# Minibinder mutations against a Nocardia brasiliensis SpoU-type protein

The target is the tRNA/rRNA methyltransferase SpoU type domain-containing protein from Nocardia brasiliensis.

Target sequence: MSIRGYYGIGIWHPKRAANVGGLWRSAMSYDAALIATVGRRYATQASDTCATPKSVPLHHYSDIDDLVGHLPHSCPLVAVELDSRAESLTAFAHPARAMYLLGAEDHGLPASVLDRCHRIVTVPTPAPWSLNVAVAGTLVMHDRYLKRLRLPVPE

Starting minibinder: MDKEFFFKLAKENFTDEEEQRQFLTAYGYQYKEKGGSLEDFYKVASEFFDDDIIEYLKKVLKQ

The two are predicted to dock like this:
């Protein structure tokens, strides 16, 4: 289950339930420890599987301070954003523990939130636009899965 | 092998064609950036996705 380390996936101020649901399904496929919403609550949809035993739990944090205050020890907050300071996902070395944070659908992460993140990663694309949040999160989780699959299993 | 796993997962998780196009474009771009053959990419992707999506990918990835 968690042989590839610990990680969570979060969405800042999600606007569309479909994006949270899609990201949640991907989080289940990739054994994330949790999915989170920050600032805006998500109403559970009929298509969600949150009632299933051993499903990935959904947490809510009221703001960035709340999220940061609940991070596990040695668990960097990794923004997924199109930013000049970002590392390309292609070369990104995923930490053993990580909380990935995705931005709002239209405006991404505010600068004040991005400044709280320890690392920034960008999913490279042929066009200079942001991806759908569920798609971006799924690509990050898959990349983590592949890169951490080839590492020694932590004791 | 990992392409087949990821294409299957994406097909199951993204039923909307726009989401599929965005996913495959970004994944294909990264695959090409790492030195992968786009001909091989399209061959495997065509096992999971409709021809119109593959033709779209060829346009946006320039192959």
């Amino acid at each position: 289950m968690s042989i590839r380390g610990y990680y969570g996936i979060g969405i800042w101020h999600p606007k569309r339930a479909a994006n949270v649901g899609g990201l949640w399904r991907s989080a289940m496929s990739y054994d994330a420890a949790l999915i989170a919403t920050v600032g805006r609550r998500y109403a559970t949809q009929a298509s969600d599987t949150c009632a299933t035993p051993k499903s990935v739990p959904l947490h809510h944090y009221s703001d960035i301070d709340d999220l940061v205050g609940h991070l596990p020890h040695s668990c960097p907050l990794v923004a997924v954003e199109l930013d000049s300071r970002a590392e390309s996902l292609t070369a990104f070395a995923h930490p053993a523990r990580a909380m990935y944070l995705l931005g709002a659908e239209d405006h991404g992460l505010p600068a004040s939130v991005l400044d709280r993140c320890h690392r920034i990663v960008t999913v490279p694309t042929p066009a200079p636009w942001s991806l759908n949040v569920a798609v971006a999160g799924t690509l990050v989780m898959h990349d983590r899965y592949l890169k951490r699959l080839r590492l020694p299993v932590p004791e | 092998m990992d392409k087949e796993f990821f294409f299957k997962l994406a097909k199951e998780n993204f039923t909307d064609e726009e989401e599929q196009r965005q996913f495959l474009t970004a994944y294909g771009y990264q695959y090409k950036e790492k030195g992968g053959s786009l001909e091989d990419f399209y061959k495997v992707a065509s096992e999971f996705f409709d021809d119109d999506i593959i033709e779209y990918l060829k346009k946006v990835l320039k192959q």

All structures and binding effects described here are computed, not measured.

## The target's proline loop and the binder's two helices

Following Y29->Q, the binder is predicted to bind more weakly. Its Y29, in helix 2, lies against the target's P124, T125 and P126, and a flexible, polar glutamine probably suits this proline-rich loop poorly. The mutant has no reliable pose, and the starting design remains the template, the best design so far.

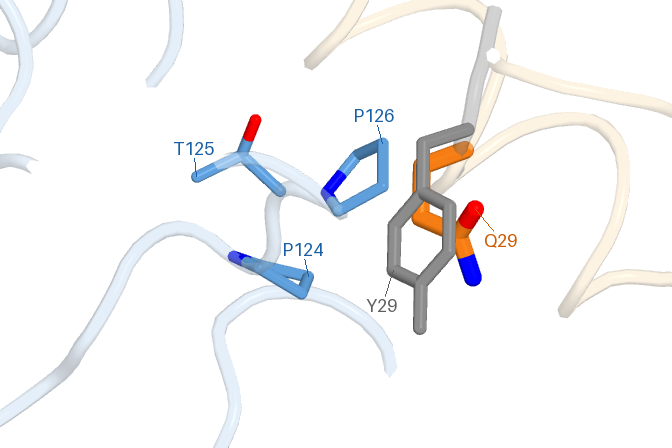
Y29->Q beside target P124, T125 and P126, with the old side chain gray, the new one orange and target residues blue. Throughout, dashed lines are the polar contacts of just the one model drawn; the text counts only contacts that most of the models share.

Relative to the template, N13->W/Y29->A seems to leave complex formation about unchanged. In helix 1, tryptophan trades a hydrogen bond to target S26 for bonds to R25 and S29 and broad packing that reaches Y30 and T138. Alanine keeps only P126 of the target loop. Gain and loss may cancel, and neither mutation is kept.

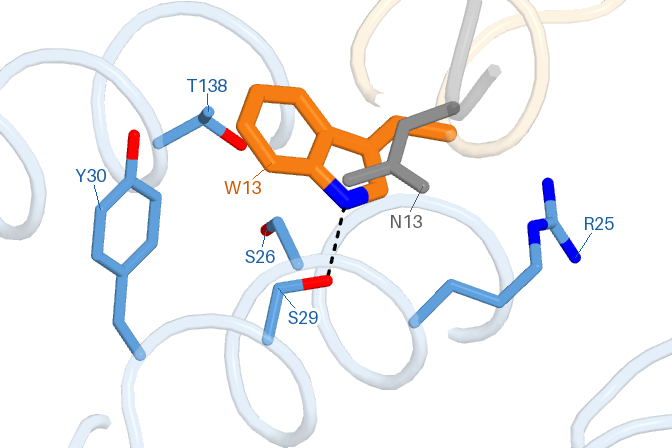
N13->W among target R25, S26, S29, Y30 and T138.

Predicted binding after L9->M/E19->Y is about the same, so the template stands. Methionine in helix 1 keeps target Y30 and exchanges S29 for T138. Tyrosine in helix 2 keeps target V135 and adds packing and a hydrogen bond with N132, with no evident net benefit.

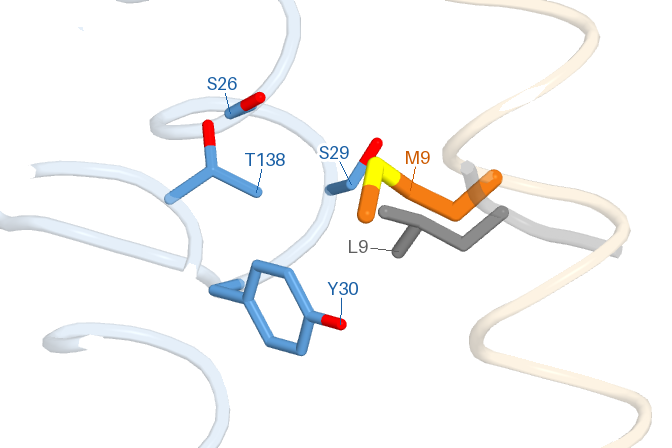
L9->M near target S26, S29, Y30 and T138.

With E19->L in place, the binder is predicted to far outperform the template. Glutamate packs against target V135, while leucine covers both V135 and N132. Replacing a charge beside valine with a hydrocarbon likely makes this patch easier to bury. This design becomes the template.

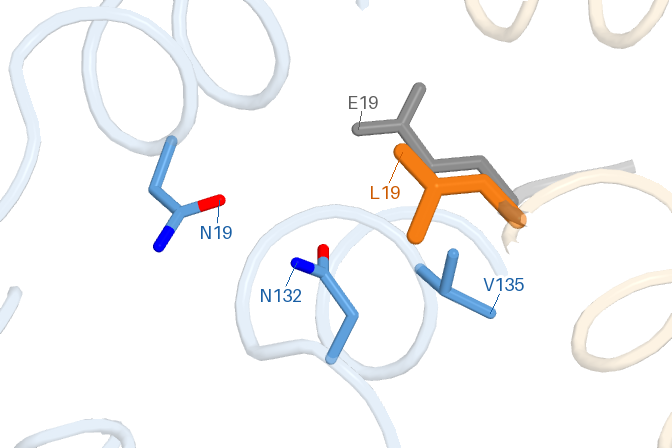
E19->L near target N19, N132 and V135.

## Around target H142 and L131

If D2->E/F6->M goes ahead, the template is expected to remain the better binder. Glutamate keeps target L146 and adds a hydrogen bond to H142. However, the binder's F6, in helix 1, spans target Y30, T138, L139 and H142, and methionine holds only H142. The lost packing may outweigh the new bond.

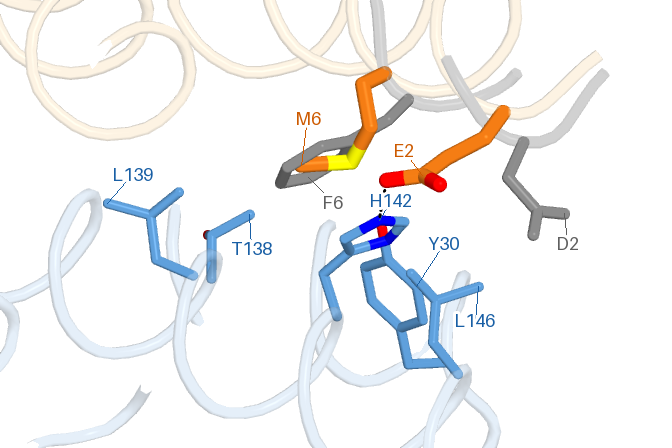
D2->E/F6->M near target Y30, T138, L139, H142 and L146.

Here's what F6->Q/K34->D does to the binder: it lowers predicted affinity. Glutamine hydrogen-bonds to target Y30 and H142 but gives up most of the ring's packing. In helix 2, aspartate removes lysine's salt bridge to target D143 and only grazes T90. Either mutation could be responsible.

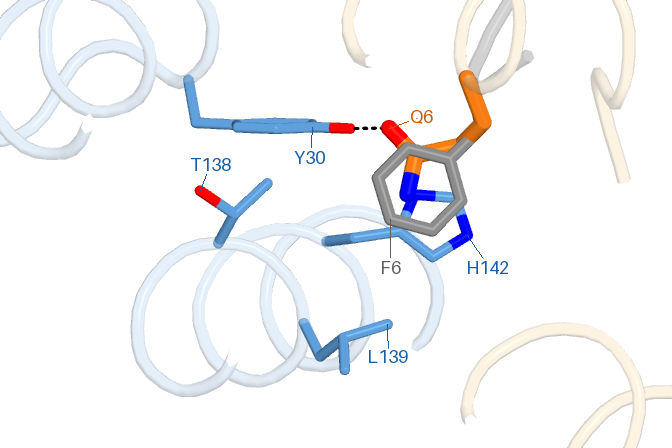
F6->Q among target Y30, T138, L139 and H142.

Following F6->M/Y27->F, the binder is modelled to bind more weakly. Methionine again retains only target H142, while either ring at binder position 27 merely brushes L139 and H142. Suspicion falls on the loss of F6, though this pair does not isolate it.

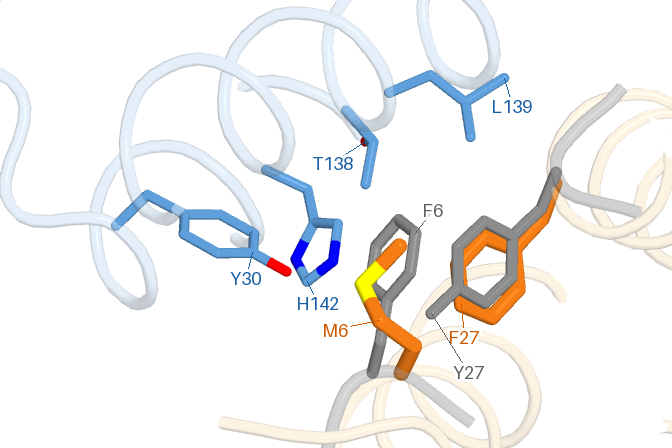
F6->M/Y27->F near target Y30, T138, L139 and H142.

Relative to the template, Q22->E seems to strongly disfavor complex formation. Both side chains, in helix 2, pack on target L131 and hydrogen-bond to the N132 backbone, so the contacts do not explain the drop. One possibility is the cost of partly burying a charge in place of a neutral amide.

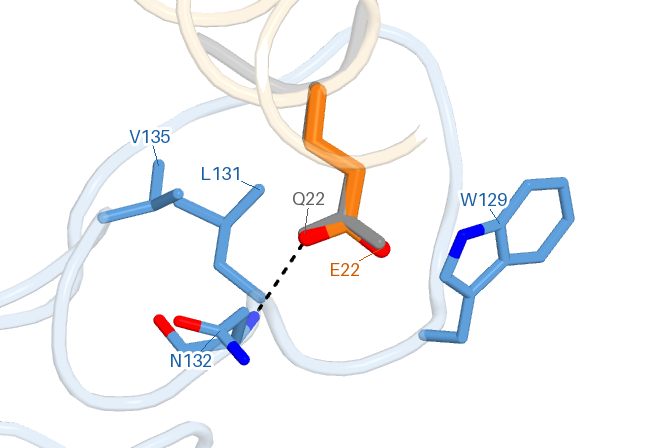
Q22->E near target W129, L131, N132 and V135.

## The target's helices and the T90 region

Predicted binding after L9->Y/Q30->F is far weaker. In the template, L9 rests on target S29 and Y30, and the binder's Q30, in helix 2, rests on P124. Either aromatic replacement might crowd its site, but the mutant's placement is too uncertain to tell.

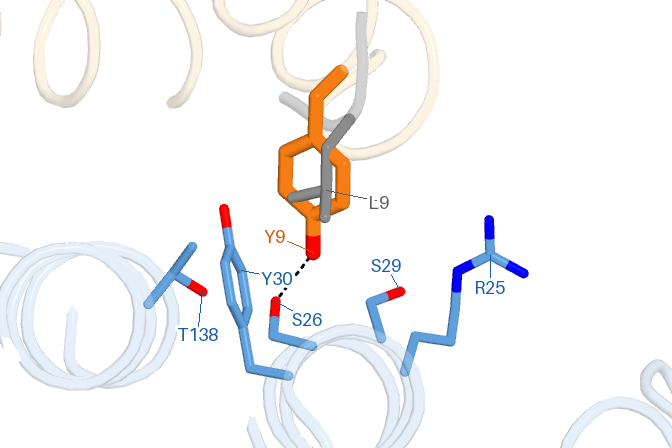
L9->Y near target R25, S26, S29, Y30 and T138.

With F6->Y in place, the binder is predicted to underperform the template. Tyrosine keeps target H142 but loses Y30, T138 and L139. Since only a hydroxyl is added, this site appears to prefer an unsubstituted, nonpolar ring.

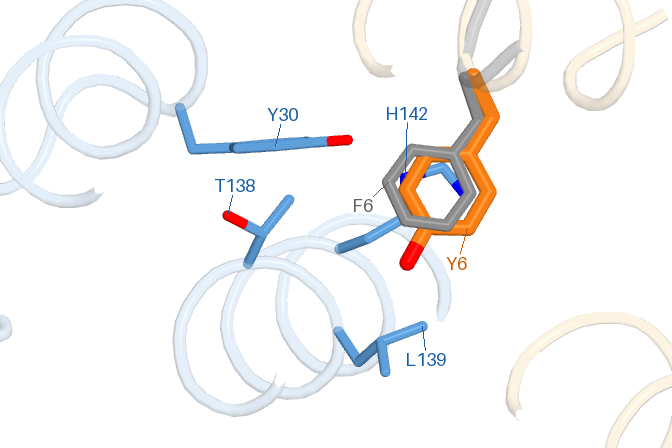
F6->Y among target Y30, T138, L139 and H142.

If N13->Q/E33->Y goes ahead, the template is expected to stay the stronger binder. Glutamine packs on target R25 but drops the hydrogen bond to S26. Tyrosine in helix 2 loses glutamate's bond to target T90 and finds no stable partner. Either loss could contribute.

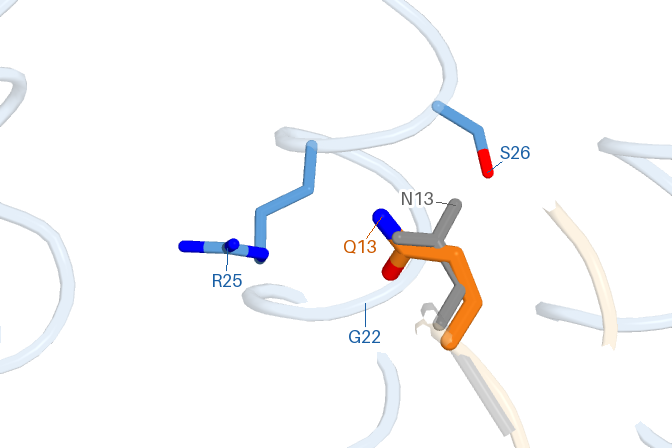
N13->Q near target G22, R25 and S26.

On its own, Q30->F sharply lowers predicted affinity. The ring leaves target P124 for L89, T90 and D143, while the binder's K34 loses T90 and sits near the like-charged target K147. A rigid ring may fit poorly here despite its new contacts. This mutation could also account for the L9->Y/Q30->F result.

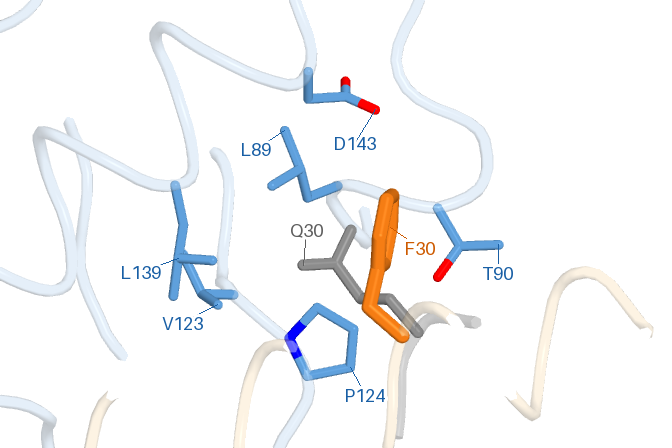
Q30->F among target L89, T90, V123, P124, L139 and D143.

Following A26->L/K34->S, the binder is predicted to bind far more weakly, and no dependable pose emerges. The small A26 in helix 2 sits against target L131, where leucine may not fit. Serine cannot reproduce lysine's salt bridge to target D143. The two effects cannot be separated.

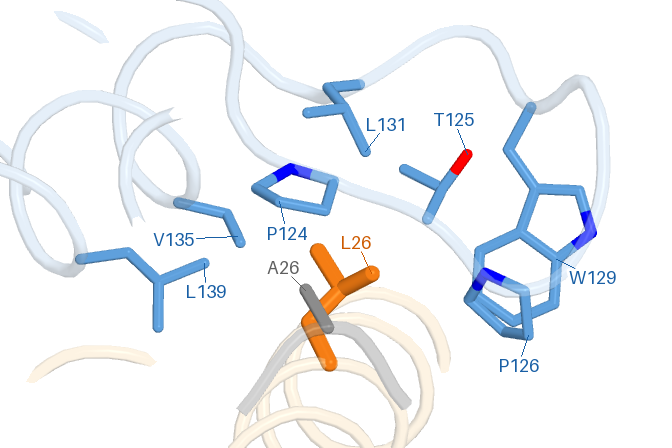
A26->L near target P124, T125, P126, W129, L131, V135 and L139.

## Around target V135

Relative to the template, L19->V seems to disfavor complex formation. Valine keeps target N132 but no longer reaches V135. Being nonpolar is apparently not enough at this position, and leucine's extra length also matters.

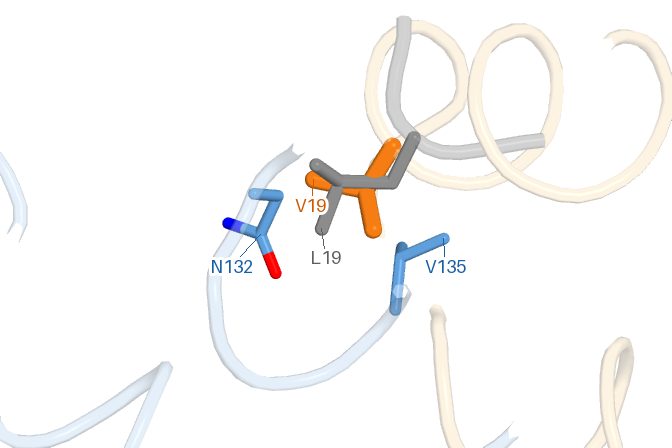
L19->V beside target N132 and V135.

Computed binding after F14->M/Y29->F is weaker. In the loop between the binder's helices, methionine keeps target A134 and V135 but loses T138, as does the binder's F6. Phenylalanine at position 29 preserves tyrosine's packing on the proline loop. That points tentatively to position 14, although the missing hydroxyl could matter too.

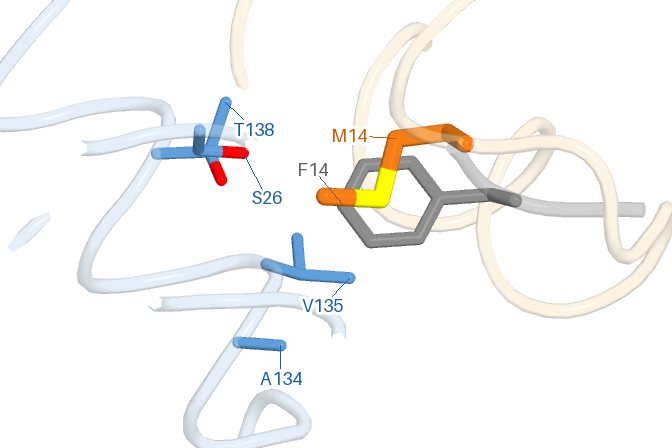
F14->M near target S26, A134, V135 and T138.

With F23->L in place, the binder is predicted to outperform the template. In the template, this helix 2 phenylalanine packs only on target L139, whereas leucine meets V135, T138 and L139. Phenylalanine also reaches V135 and T138 in some lower-ranked designs, so the benefit may come from a better-fitting shape more than from added contacts. This design becomes the template.

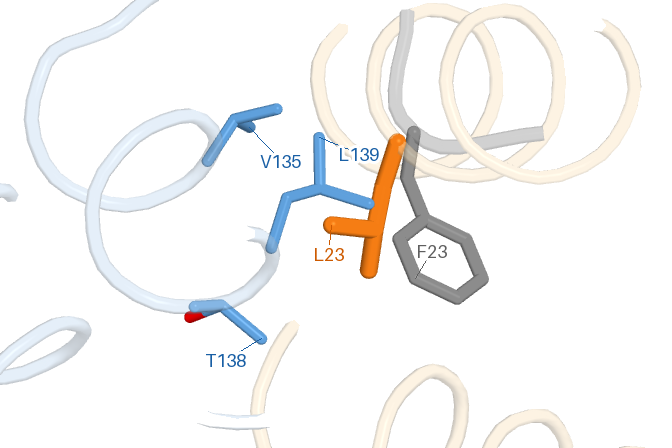
F23->L against target V135, T138 and L139.

## Target L89, T90 and Y30

If L9->V/Q30->M goes ahead, the template is expected to be outperformed as a binder. Valine keeps target Y30 and releases S29. Methionine keeps target P124 and adds L89, plausibly because a flexible, nonpolar chain can settle between them as phenylalanine does not. Meanwhile, binder F14 exchanges target V135 for G22, and binder L23 loses L139. Neither mutation can be credited alone, and both enter the template.

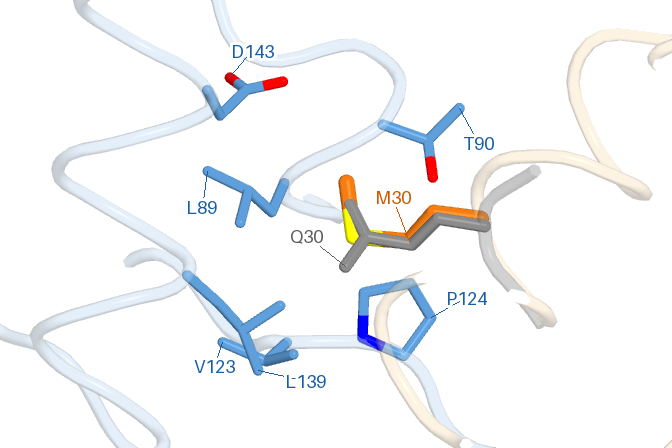
Q30->M among target L89, T90, V123, P124, L139 and D143.

As for F5->K/E33->L, it leaves predicted affinity about unchanged. Lysine in helix 1 preserves the packing on target Y30 and Y145 and adds a hydrogen bond to the S29 backbone. Leucine gives up the hydrogen bond to target T90 but packs on T90 and P124. These exchanges may balance, and the template stays.

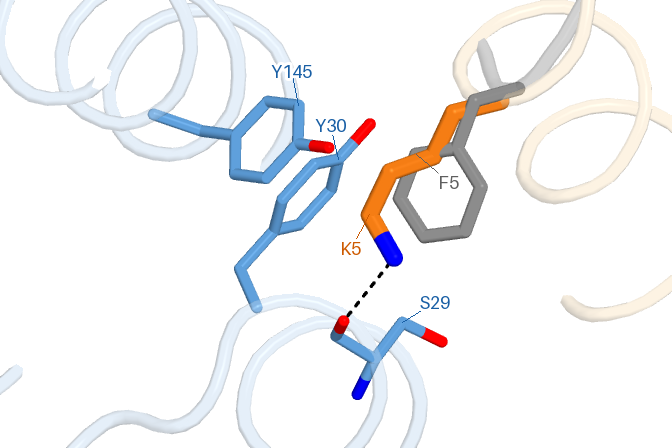
F5->K near target S29, Y30 and Y145.

## What the target wants from a binder

The best design carries L9->V/E19->L/F23->L/Q30->M. It has a confidently modelled interface and is predicted to bind far better than the starting design.

Final minibinder: MDKEFFFKVAKENFTDEELQRQLLTAYGYMYKEKGGSLEDFYKVASEFFDDDIIEYLKKVLKQ

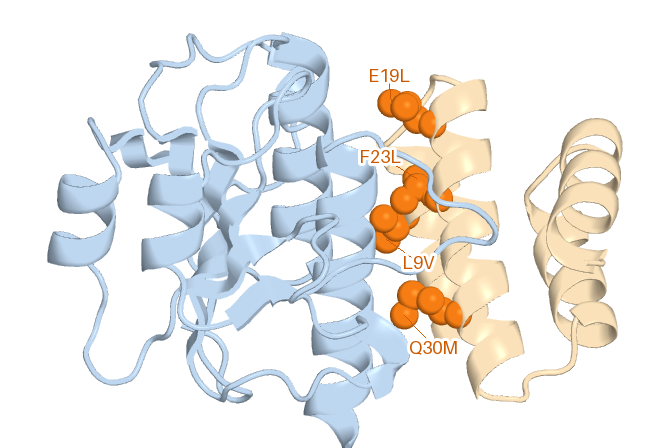
The whole final complex, with the target pale blue, the binder pale orange and side chains that differ from the start as orange spheres.

The predictions favor nonpolar side chains of the right size along the target helix that carries V135, T138 and L139. Leucines at binder positions 19 and 23 have the clearest support, each having been tested alone. They also favor keeping F6 against target L139 and H142 and, less certainly, F14 against A134 and T138. Methionine at binder position 30, between target L89 and P124, is favored together with valine at position 9.

Among polar contacts, the predictions favor a neutral Q22 at the target's N132 backbone. The best design also retains N13, bonded to target R25, S26 and S29, and E33, bonded to T90, although both can be replaced in some combinations without a predicted loss. The same holds for binder Y29 on the proline loop.

The predictions argue against glutamate at binder positions 19 and 22, shortening position 19 to valine, tyrosine at 6, glutamine at 29 and phenylalanine at 30. Enlarging the binder's A26 is suspect but untested alone. Overall, they favor a close fit and keeping charge away from nonpolar patches over simply adding contacts.